Antibody Fv variants against ZapA

The target is cell division protein ZapA from Polyangiaceae.

Target sequence: MARRTVQLRVGGQTYRVVTSASDEELQRLAAVVDQKLATVVPAGRAVTPQAMLLAAIALAHDLEQERTRASVIAGRARDAFGRILQRVDAVLGAGPESPSSSGANDSTR

Starting Fv, with VH and VL each numbered sequentially: VH: QVQLVQSGAEVKKPGASVKVSCKAFGYTFEYYFMHWVRQAPGQGLEWVGWIIPYGGAKRYAQKFQGRVTMTRDTSISTAYMELSRLRSDDTAVYYCARKNFITIKGTFSWGQGTMVTVSS VL: DIQMTQSPSSVSASVGDRVTIACQASQYINEELNWYQQRPGKAPQLLIYKASSLQSGVPSRFSGSGSGTDFTLTINSLQPEDFATYYCQQDYNFQLTFGGGTKLEIK

Modelled complex:
């Protein structure tokens, strides 16, 4: 999308933002930031620059955790496929004889 | 397009509880505060509290502390407000409202309201 | 908590009149004050955001001003459709707080 200027209200304050994000995406991202701010700001208080920094650090931490979780899931899927492939190779190696003469084999996985 | 659909009107006796629901459409429910606001007949608007669907954090106006419970079910995109130990001055229309972050679209999207009448 | 004090609580006026409504916050909220119009049986509708910015579709006879704690809504040359209840509102502290309302009635 082309860049445009929108007025964005987060943490009880209004900012002019230049963005190429859709309204829906921008709203969703702003809402995530606002939720994090609400958890770090004491009840009844407004957002300070320190609170904004703390929220940014907390979001960076959440991102690192999600990246780690995704890597673990991908690794487990690869290991599961590897075990499946090893069982397939064992069955094929134990099945019908290799081509007409006995031979090394194969397959694997 | 954001839409908030609330449960129907309720008539309750003093001392009872009421649970109002607010089902959300057209957005990712988990990412947005849900506010609850009420308005007694002929009176102004009064904030009751908010809930964050992700994680379930909540804050209530001091007046309602101890009598209100806000919950949600993210699997059906629905927020709930339960008010206990009802009295006649709890008679009001109860609204759910979701904050909008791009100001040209309005500051909140509102449900249609749920009339709760408390009478003996 | 931030309290919003609105005055007057009601006003009687004629078509063509100029009306001014005041709102005071108990704490500093910069310019982050909104004005709403509400007709009976309807949800509130935004008129003005950030003290002085008109919402799309709002006639220019509406104007807002103020910052810090003191804010004003002005309606120039009242029209028949302007007879409603008006609320100021803030959420500078994550609480959605309204003023007590000003009922504008036809004289």
């Amino acid at each position: 999308m082309a860049r445009r200027t929108v007025q964005l209200r987060v943490g009880g304050q209004t900012y002019r933002v230049v963005t190429s994000a859709s309204d829906e995406e921008l709203q969703r991202l702003a809402a995530v930031v606002d939720q994090k701010l609400a958890t770090v700001v004491p009840a009844g208080r407004a957002v300070t620059p320190q609170a904004m920094l703390l929220a940014a650090i907390a979001l960076a931490h959440d991102l690192e955790q999600e990246r780690t979780r995704a890597s673990v899931i991908a690794g487990r899927a690869r290991d599961a496929f590897g075990r499946i492939l090893q069982r397939v190779d064992a069955v094929l190696g134990a099945g019908p004889e290799s081509p007409s003469s006995s031979g090394a084999n194969d397959s694997t996985r | 397009q954001v839409q908030l659909v609330q449960s129907g009107a309720e008539v309750k006796k003093p001392g009872a509880s009421v649970k109002v629901s607010c089902k959300a459409f057209g957005y990712t429910f988990e990412y947005y505060f849900m506010h609850w606001v009420r308005q007694a007949p002929g009176q102004g608007l009064e904030w009751v509290g908010w809930i964050i669907p992700y994680g379930g954090a909540k804050r209530y106006a001091q007046k309602f502390q101890g009598r209100v419970t806000m919950t949600r079910d993210t699997s059906i995109s629905t927020a709930y407000m339960e008010l206990s130990r009802l009295r006649s001055d709890d008679t009001a229309v109860y609204y759910c409202a979701r904050k909008n972050f791009i100001t040209i679209k309005g500051t909140f999207s509102w449900g249609q309201g749920t009339m709760v009448t408390v009478s003996s | 908590d931030i309290q919003m004090t609105q005055s007057p609580s009601s006003v009687s006026a004629s078509v063509g009149d100029r009306v001014t409504i005041a709102c005071q916050a108990s704490q500093y909220i910069n310019e982050e004050l909104n004005w709403y119009q509400q007709r009976p049986g309807k949800a509130p509708q935004l008129l003005i955001y950030k003290a002085s910015s008109l919402q799309s579709g709002v006639p220019s006879r509406f104007s807002g001003s103020g910052s810090g704690t003191d804010f004003t809504l002005t309606i120039n040359s009242l029209q028949p459709e302007d007879f409603a209840t008006y609320y100021c509102q803030q959420d500078y502290n994550f609480q959605l707080t309204f003023g007590g309302g000003t009922k504008l009635e036809i004289k």

Every structure and binding verdict here comes from computation, and none from experiment.

1. Problem: Is the Fv predicted to bind ZapA better with VH I52->D and VL E32->Y? Solution: No, far worse. In the starting design, our first baseline, VH I52 rests against target Q35, while VL E32 forms a salt bridge with target R9 and hydrogen bonds with target T14. The variant cannot be placed reliably, so its contacts are unknown. Losing the charge pair is a plausible cause, but either substitution could contribute.

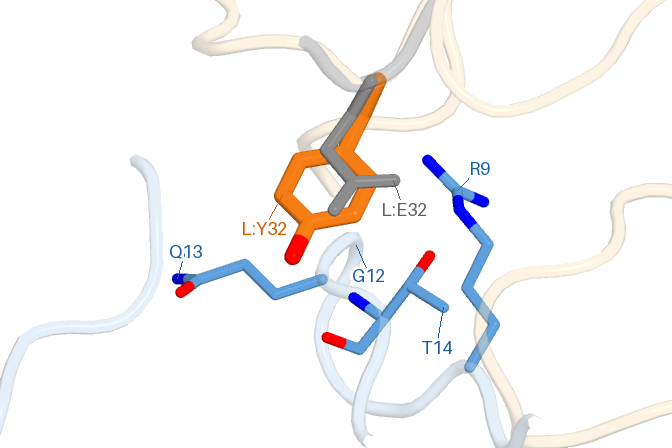
VL E32->Y laid onto the baseline pose near target R9, Q13 and T14, with the old side chain gray, the new one orange and target residues blue. Dashes in these pictures mark polar contacts in a single prediction; the description keeps to bonds found in a majority of the models.

2. Problem: Tag the variant with VH E30->S and VH W50->F as better, worse or tie. Solution: A predicted tie. VH position 30 hydrogen-bonds to target Q35 through its backbone, which serine does too. VH W50 touches target A38, whereas the smaller phenylalanine finds no lasting partner, so that contact appears dispensable. A tie leaves the baseline unchanged.

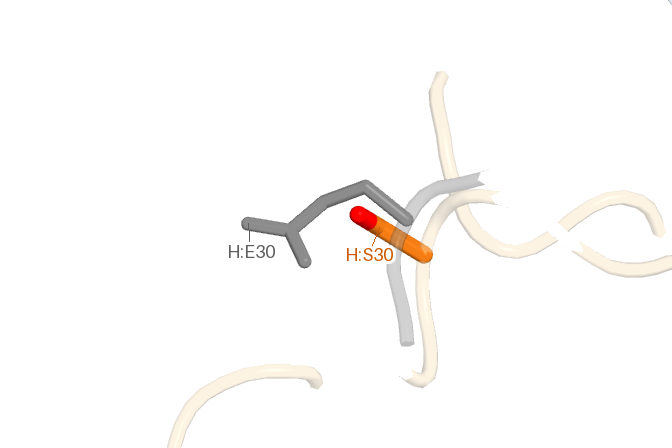
VH E30->S, with no target residue near enough to show.

3. Problem: Do VH R98->H and VL F94->S compromise recognition of ZapA? Solution: No, modelled recognition is essentially unaffected. VH R98 only grazes target Q27, but VL F94 nestles among target G11, L37, A38, V41 and V47. Neither replacement holds a contact. The Fv shifts, losing two backbone hydrogen bonds to target Q35 while VH Y31 and VH I52 gain packing, which may compensate.

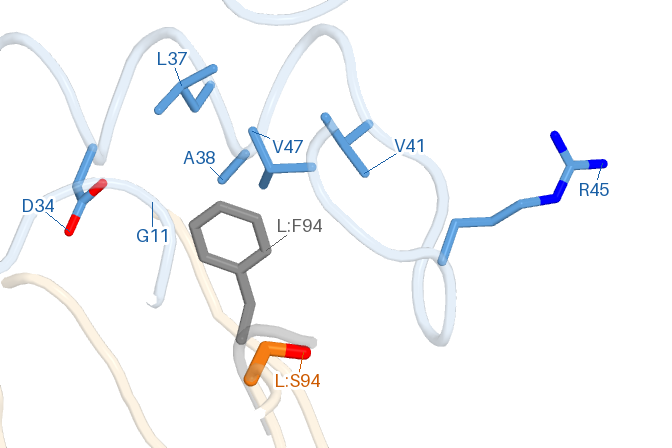
VL F94->S beside target G11, L37, A38, V41 and V47.

4. Problem: True or false: VH Y31->L with VH R59->H would boost predicted affinity. Solution: False; it stays about level. VH L31 keeps the contacts with target R28 and Q35 but loses target V32. VH H59 still meets target A43, without arginine's hydrogen bonds to the backbone of target A38 and V41. The salt bridge from VL E32 to target R9 also disappears, perhaps offset by new contacts with target R9 and T14.

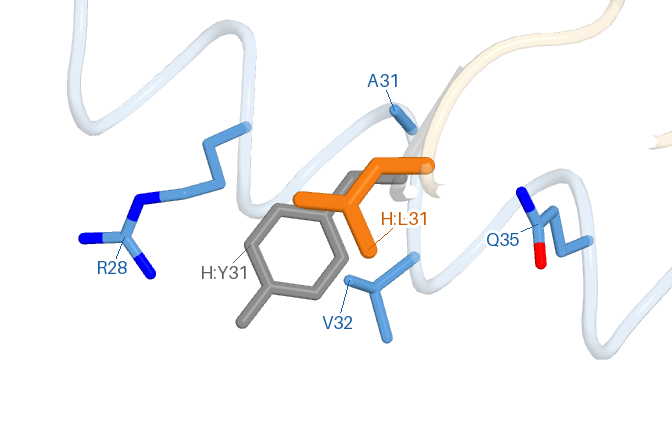
VH Y31->L beside target R28, A31, V32 and Q35.

5. Problem: What is the likely effect of VH Y32->S, VH F33->S and VH T103->N? Solution: A predicted gain in binding, and this variant becomes the baseline. The two rings lay along the target helix, VH Y32 against Q27 and A31, and VH F33 against D34, Q35 and A38. Now VH S32 hydrogen-bonds to target Q27, and VH S33 has no stable contact. VH N103 keeps the backbone bond to target Q7 but loses packing against target R9. Smaller side chains may let CDR-H1 settle differently, since VH Y31 trades target V32 and Q35 for Q27 and A31, but no single substitution can be credited.

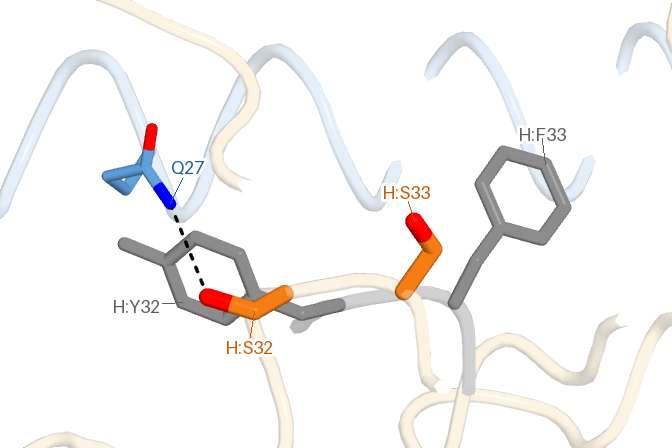
VH Y32->S and VH F33->S near target Q27, with the old binder laid onto the new pose.

6. Problem: Is the variant with VH G55->H, VH F101->R and VL D91->Y worth pursuing for binding? Solution: No, it is predicted to bind far worse. VH H55 merely leans on target Q35, where glycine made a backbone hydrogen bond. VL Y91 cannot keep aspartate's salt bridge to target R9. VH R101 gains a salt bridge to target D34 but covers less of the helix than phenylalanine. Any of these losses could matter.

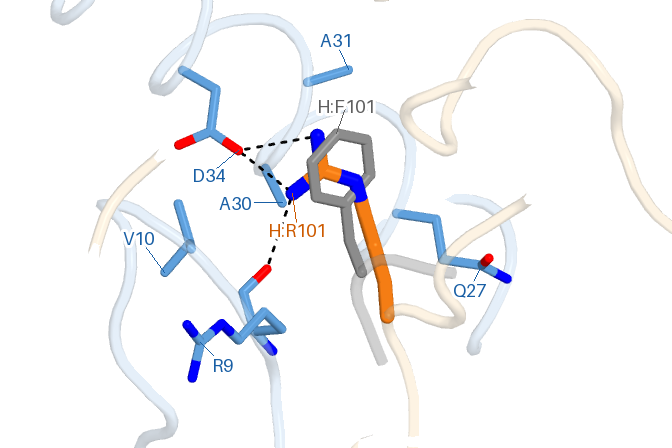
VH F101->R among target R9, Q27, A30, A31 and D34.

7. Problem: Is the Fv expected to bind better with VH S33->Y and VH N103->T? Solution: Yes, better, and both are carried into the baseline. Where serine had no partner, VH Y33 lies against target D34 and hydrogen-bonds to it. The restored VH T103 only brushes target Q7, losing asparagine's backbone bond. The contacts point to tyrosine, whose hydroxyl suits a carboxylate, although the two substitutions are not tested separately.

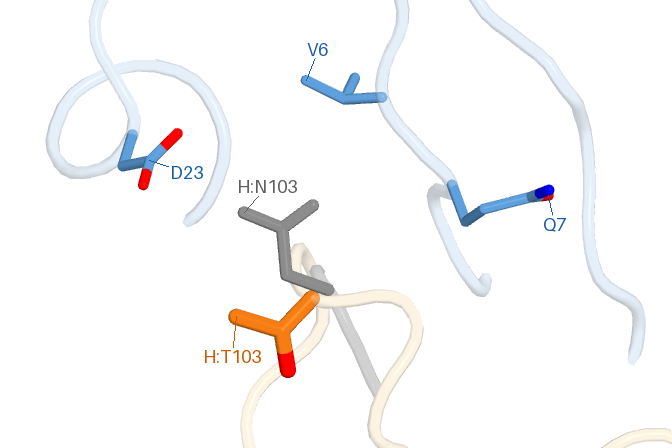
VH N103->T near target V6, Q7 and D23.

8. Problem: Which tag fits VH G55->N with VH F101->S: better, worse or tie? Solution: Worse by a wide predicted margin. In the baseline, the backbone of VH G55 bonds to target Q35, and VH F101 covers target Q27, A30, A31 and D34. No dependable model of the new complex emerges. Serine removes the ring, and asparagine may disturb a turn that needs glycine's flexibility.

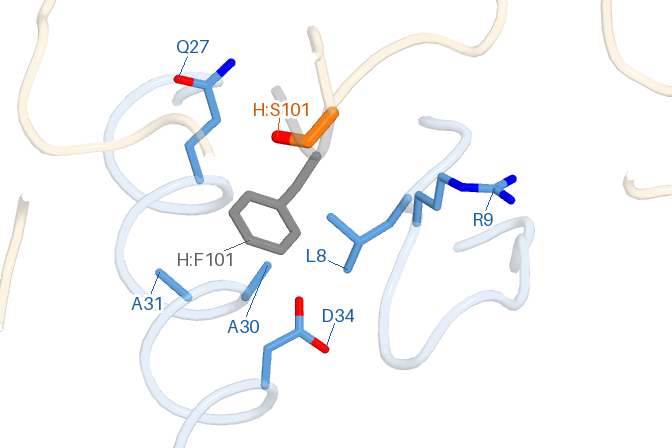
VH F101->S with target R9, Q27, A30, A31 and D34.

9. Problem: Do VH Y31->E and VL E32->Y compromise recognition? Solution: Yes, predicted recognition is severely compromised. VH E31 retains packing against target Q27 and R28 but loses target A31. VL Y32 still reaches target Q13 and T14, yet gives up the salt bridge to target R9 and the bond to the target T14 side chain. Both variants containing VL Y32 fare very poorly, which casts suspicion on it without isolating it.

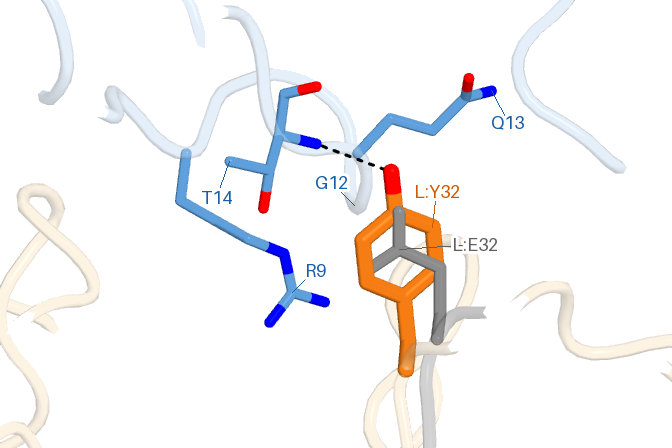
VL E32->Y facing target R9, G12, Q13 and T14.

10. Problem: True or false: VH R59->F, VL Y92->T and VL N93->Q would raise affinity. Solution: False; computed affinity goes down. VH F59 only skims the target, losing arginine's bonds to the backbone of target A38 and V41 and its packing against target A38 and A43. VL position 92 stays marginal, while VL Q93 adds a backbone bond to target G12. Histidine at VH 59 lost the same bonds in a tie, so the lost packing or the VL substitutions may make the difference.

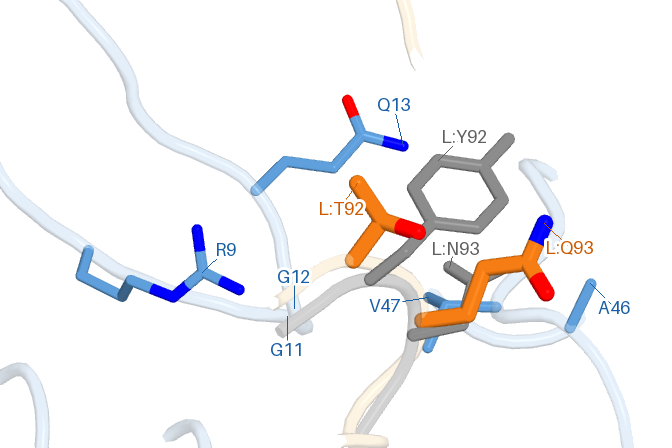
VL N93->Q and VL Y92->T near target R9, G12, Q13 and A46.

11. Problem: What is the likely effect of VH Y31->N, VH G55->D and VL F94->Y? Solution: A large predicted loss in binding. The baseline sets VH Y31 against target Q27, R28 and A31, and VL F94 in the largely nonpolar patch around target L37. The variant's placement is too uncertain to reveal new contacts. Replacing VH G55, a partner of target Q35, is the feature it shares with variants 6 and 8.

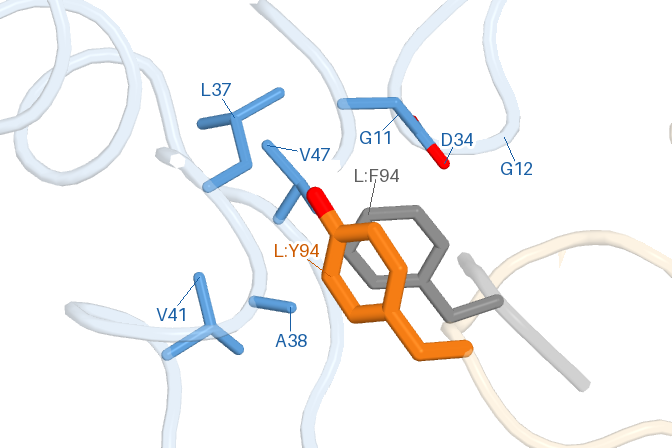
VL F94->Y beside target G11, D34, L37, A38 and V47.

12. Problem: Is the variant with VH Y54->R, VH G56->R and VH F101->Y worth pursuing? Solution: No, its modelled binding is far worse. VH Y101 preserves all of phenylalanine's contacts, so the trouble probably lies in CDR-H2. There, VH R54 gives up tyrosine's packing against target V32 and Q35, and VH positions 55 and 56 both lose their backbone bonds to target Q35. Two long, charged side chains may distort this loop.

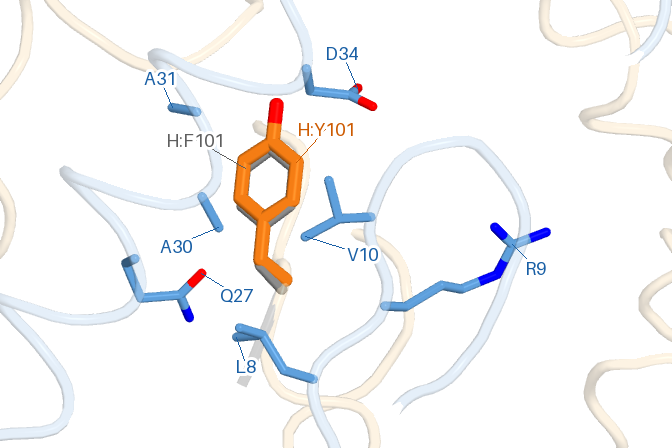
VH F101->Y among target R9, Q27, A30, A31 and D34.

13. Problem: Does predicted binding improve with VH F101->N and VL N93->G? Solution: No, it is about the same. VH N101 loses much of the ring's packing but keeps the backbone pairing with target R9, adding hydrogen bonds to that backbone and to target D34. VL G93 exchanges contact with target A46 for a backbone bond to target G12. Polar contacts seem able to stand in for the lost packing.

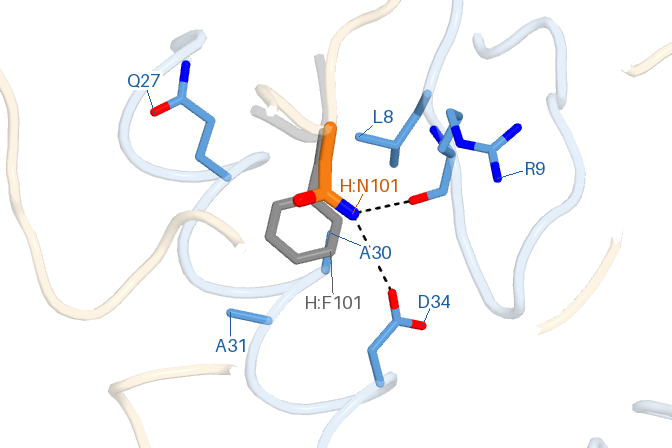
VH F101->N near target R9, A30 and D34.

14. Problem: Tag the variant with VH I52->Y, VH I104->Q and VL F94->W as better, worse or tie. Solution: A computed tie. VL W94 fills phenylalanine's patch, also reaching target V41 and hydrogen-bonding to target D34. VH Y52 keeps target Q35 and swaps target D34 for A31, while VH position 104 remains peripheral. The pose moves, and packing lost by VH Y31 and VH Y54 may cancel the gains.

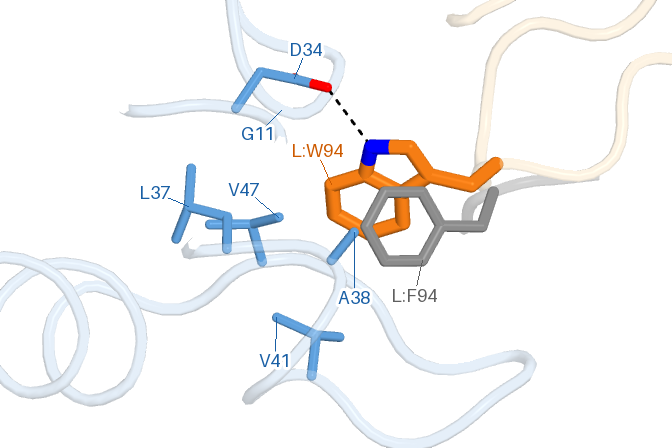
VL F94->W near target D34, L37, V41 and V47, with the old binder laid onto the new pose.

15. Problem: Do VH F101->N and VL F94->M compromise recognition? Solution: No, recognition is predicted to hold steady. VH N101 again sheds packing while retaining target A30 and the backbone pairing with target R9. VL M94 keeps phenylalanine's contacts with target G11, D34, L37 and V47, missing only target A38. A flexible nonpolar side chain appears adequate for this patch.

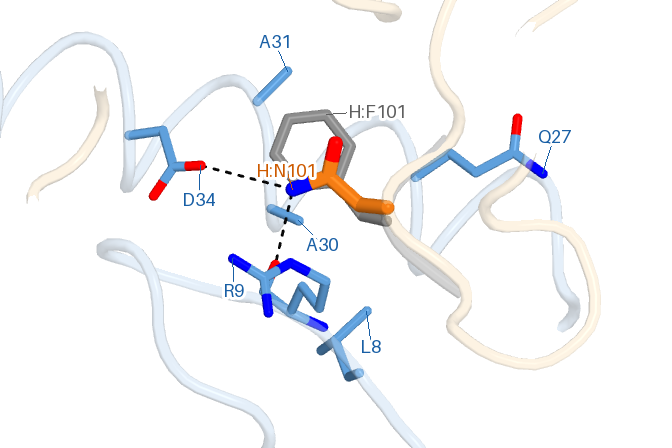
VH F101->N beside target L8, R9, Q27 and A30.

16. Problem: True or false: VH Y33->K with VH F101->N would boost affinity. Solution: False; expected affinity stays level. VH K33 replaces tyrosine's hydrogen bond and packing at target D34 with a salt bridge, suggesting that this acid accepts either kind of partner. VH N101 keeps just the backbone pairing with target R9 and packing against target A30. This third tie with asparagine suggests the ring at VH 101 is not essential.

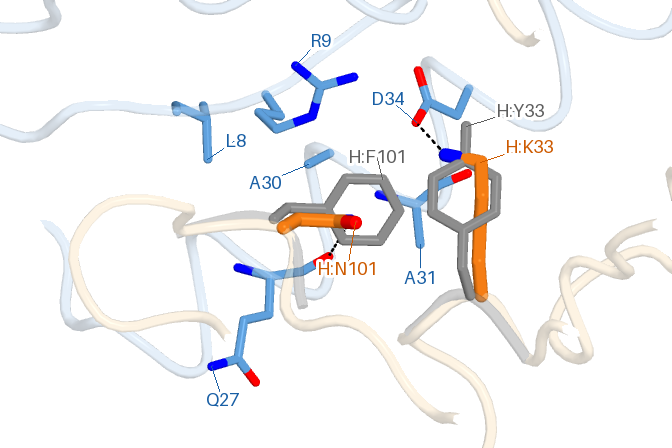
VH F101->N and VH Y33->K near target R9, A30 and D34.

17. Problem: What is the likely effect of VH Y31->D, VH S32->H and VH Y54->I? Solution: No real change in predicted binding. VH D31 loses target A31 but forms a salt bridge with target R28. VH H32 rests against target Q27 in place of serine's hydrogen bond, and VH I54 keeps target Q35 while exchanging target V32 for A31. These trades along the helix seem to balance.

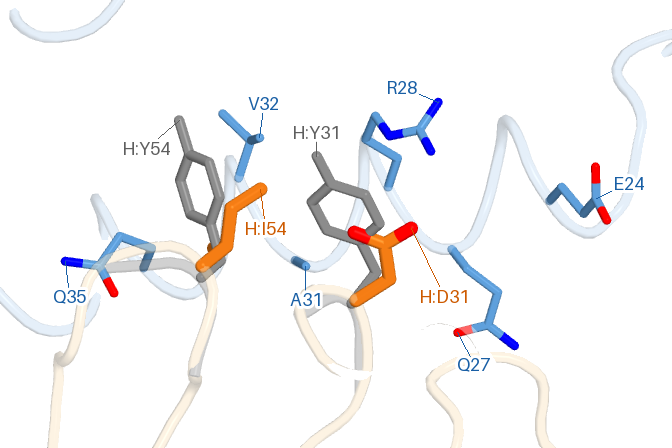
VH Y31->D and VH Y54->I along target Q27, R28, A31, V32 and Q35.

The best design overall is variant 7. It differs from the start only by VH Y32->S and VH F33->Y and is predicted to bind far better, with moderate confidence in its modelled interface.

Final sequence: VH: QVQLVQSGAEVKKPGASVKVSCKAFGYTFEYSYMHWVRQAPGQGLEWVGWIIPYGGAKRYAQKFQGRVTMTRDTSISTAYMELSRLRSDDTAVYYCARKNFITIKGTFSWGQGTMVTVSS VL: DIQMTQSPSSVSASVGDRVTIACQASQYINEELNWYQQRPGKAPQLLIYKASSLQSGVPSRFSGSGSGTDFTLTINSLQPEDFATYYCQQDYNFQLTFGGGTKLEIK

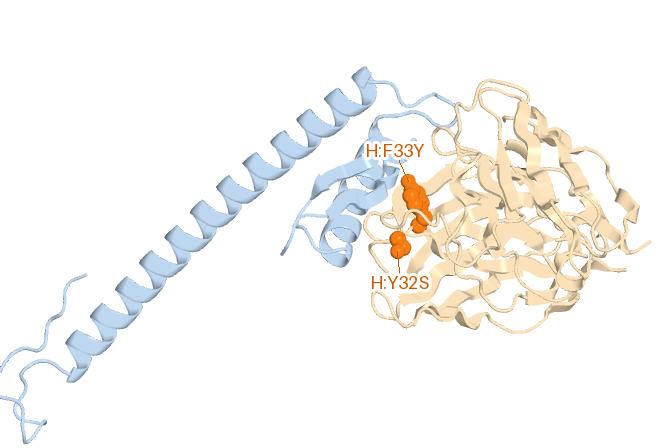
The final complex, with ZapA pale blue, the Fv pale orange and side chains that differ from the start as orange spheres.

The predictions favor a binder that holds both the target helix around Q27 to A38 and the strands bearing target R9 and T14. Along the helix, they favor a small polar serine at VH 32 for target Q27, together with a partner for target D34 at VH 33, tyrosine or possibly lysine. Glycines at VH 55 and VH 56 offer their backbones to target Q35, and arginine at VH 59 reaches the backbone at the helix's end. At the strands, the acidic VL E32 and VL D91 meet target R9, and VH 101 pairs with its backbone while carrying phenylalanine or asparagine. VL 94 suits a nonpolar side chain near target L37 and V47, although even serine ties in a shifted pose.

The predictions argue against replacing VH G55 or VH G56 and against tyrosine at VL 32. Every variant doing so fares far worse, though always alongside other substitutions. Phenylalanine at VH 59 also deserves caution. Arginine, serine and tyrosine at VH 101 remain unresolved, because each appears only in a variant that also loses one of those glycines.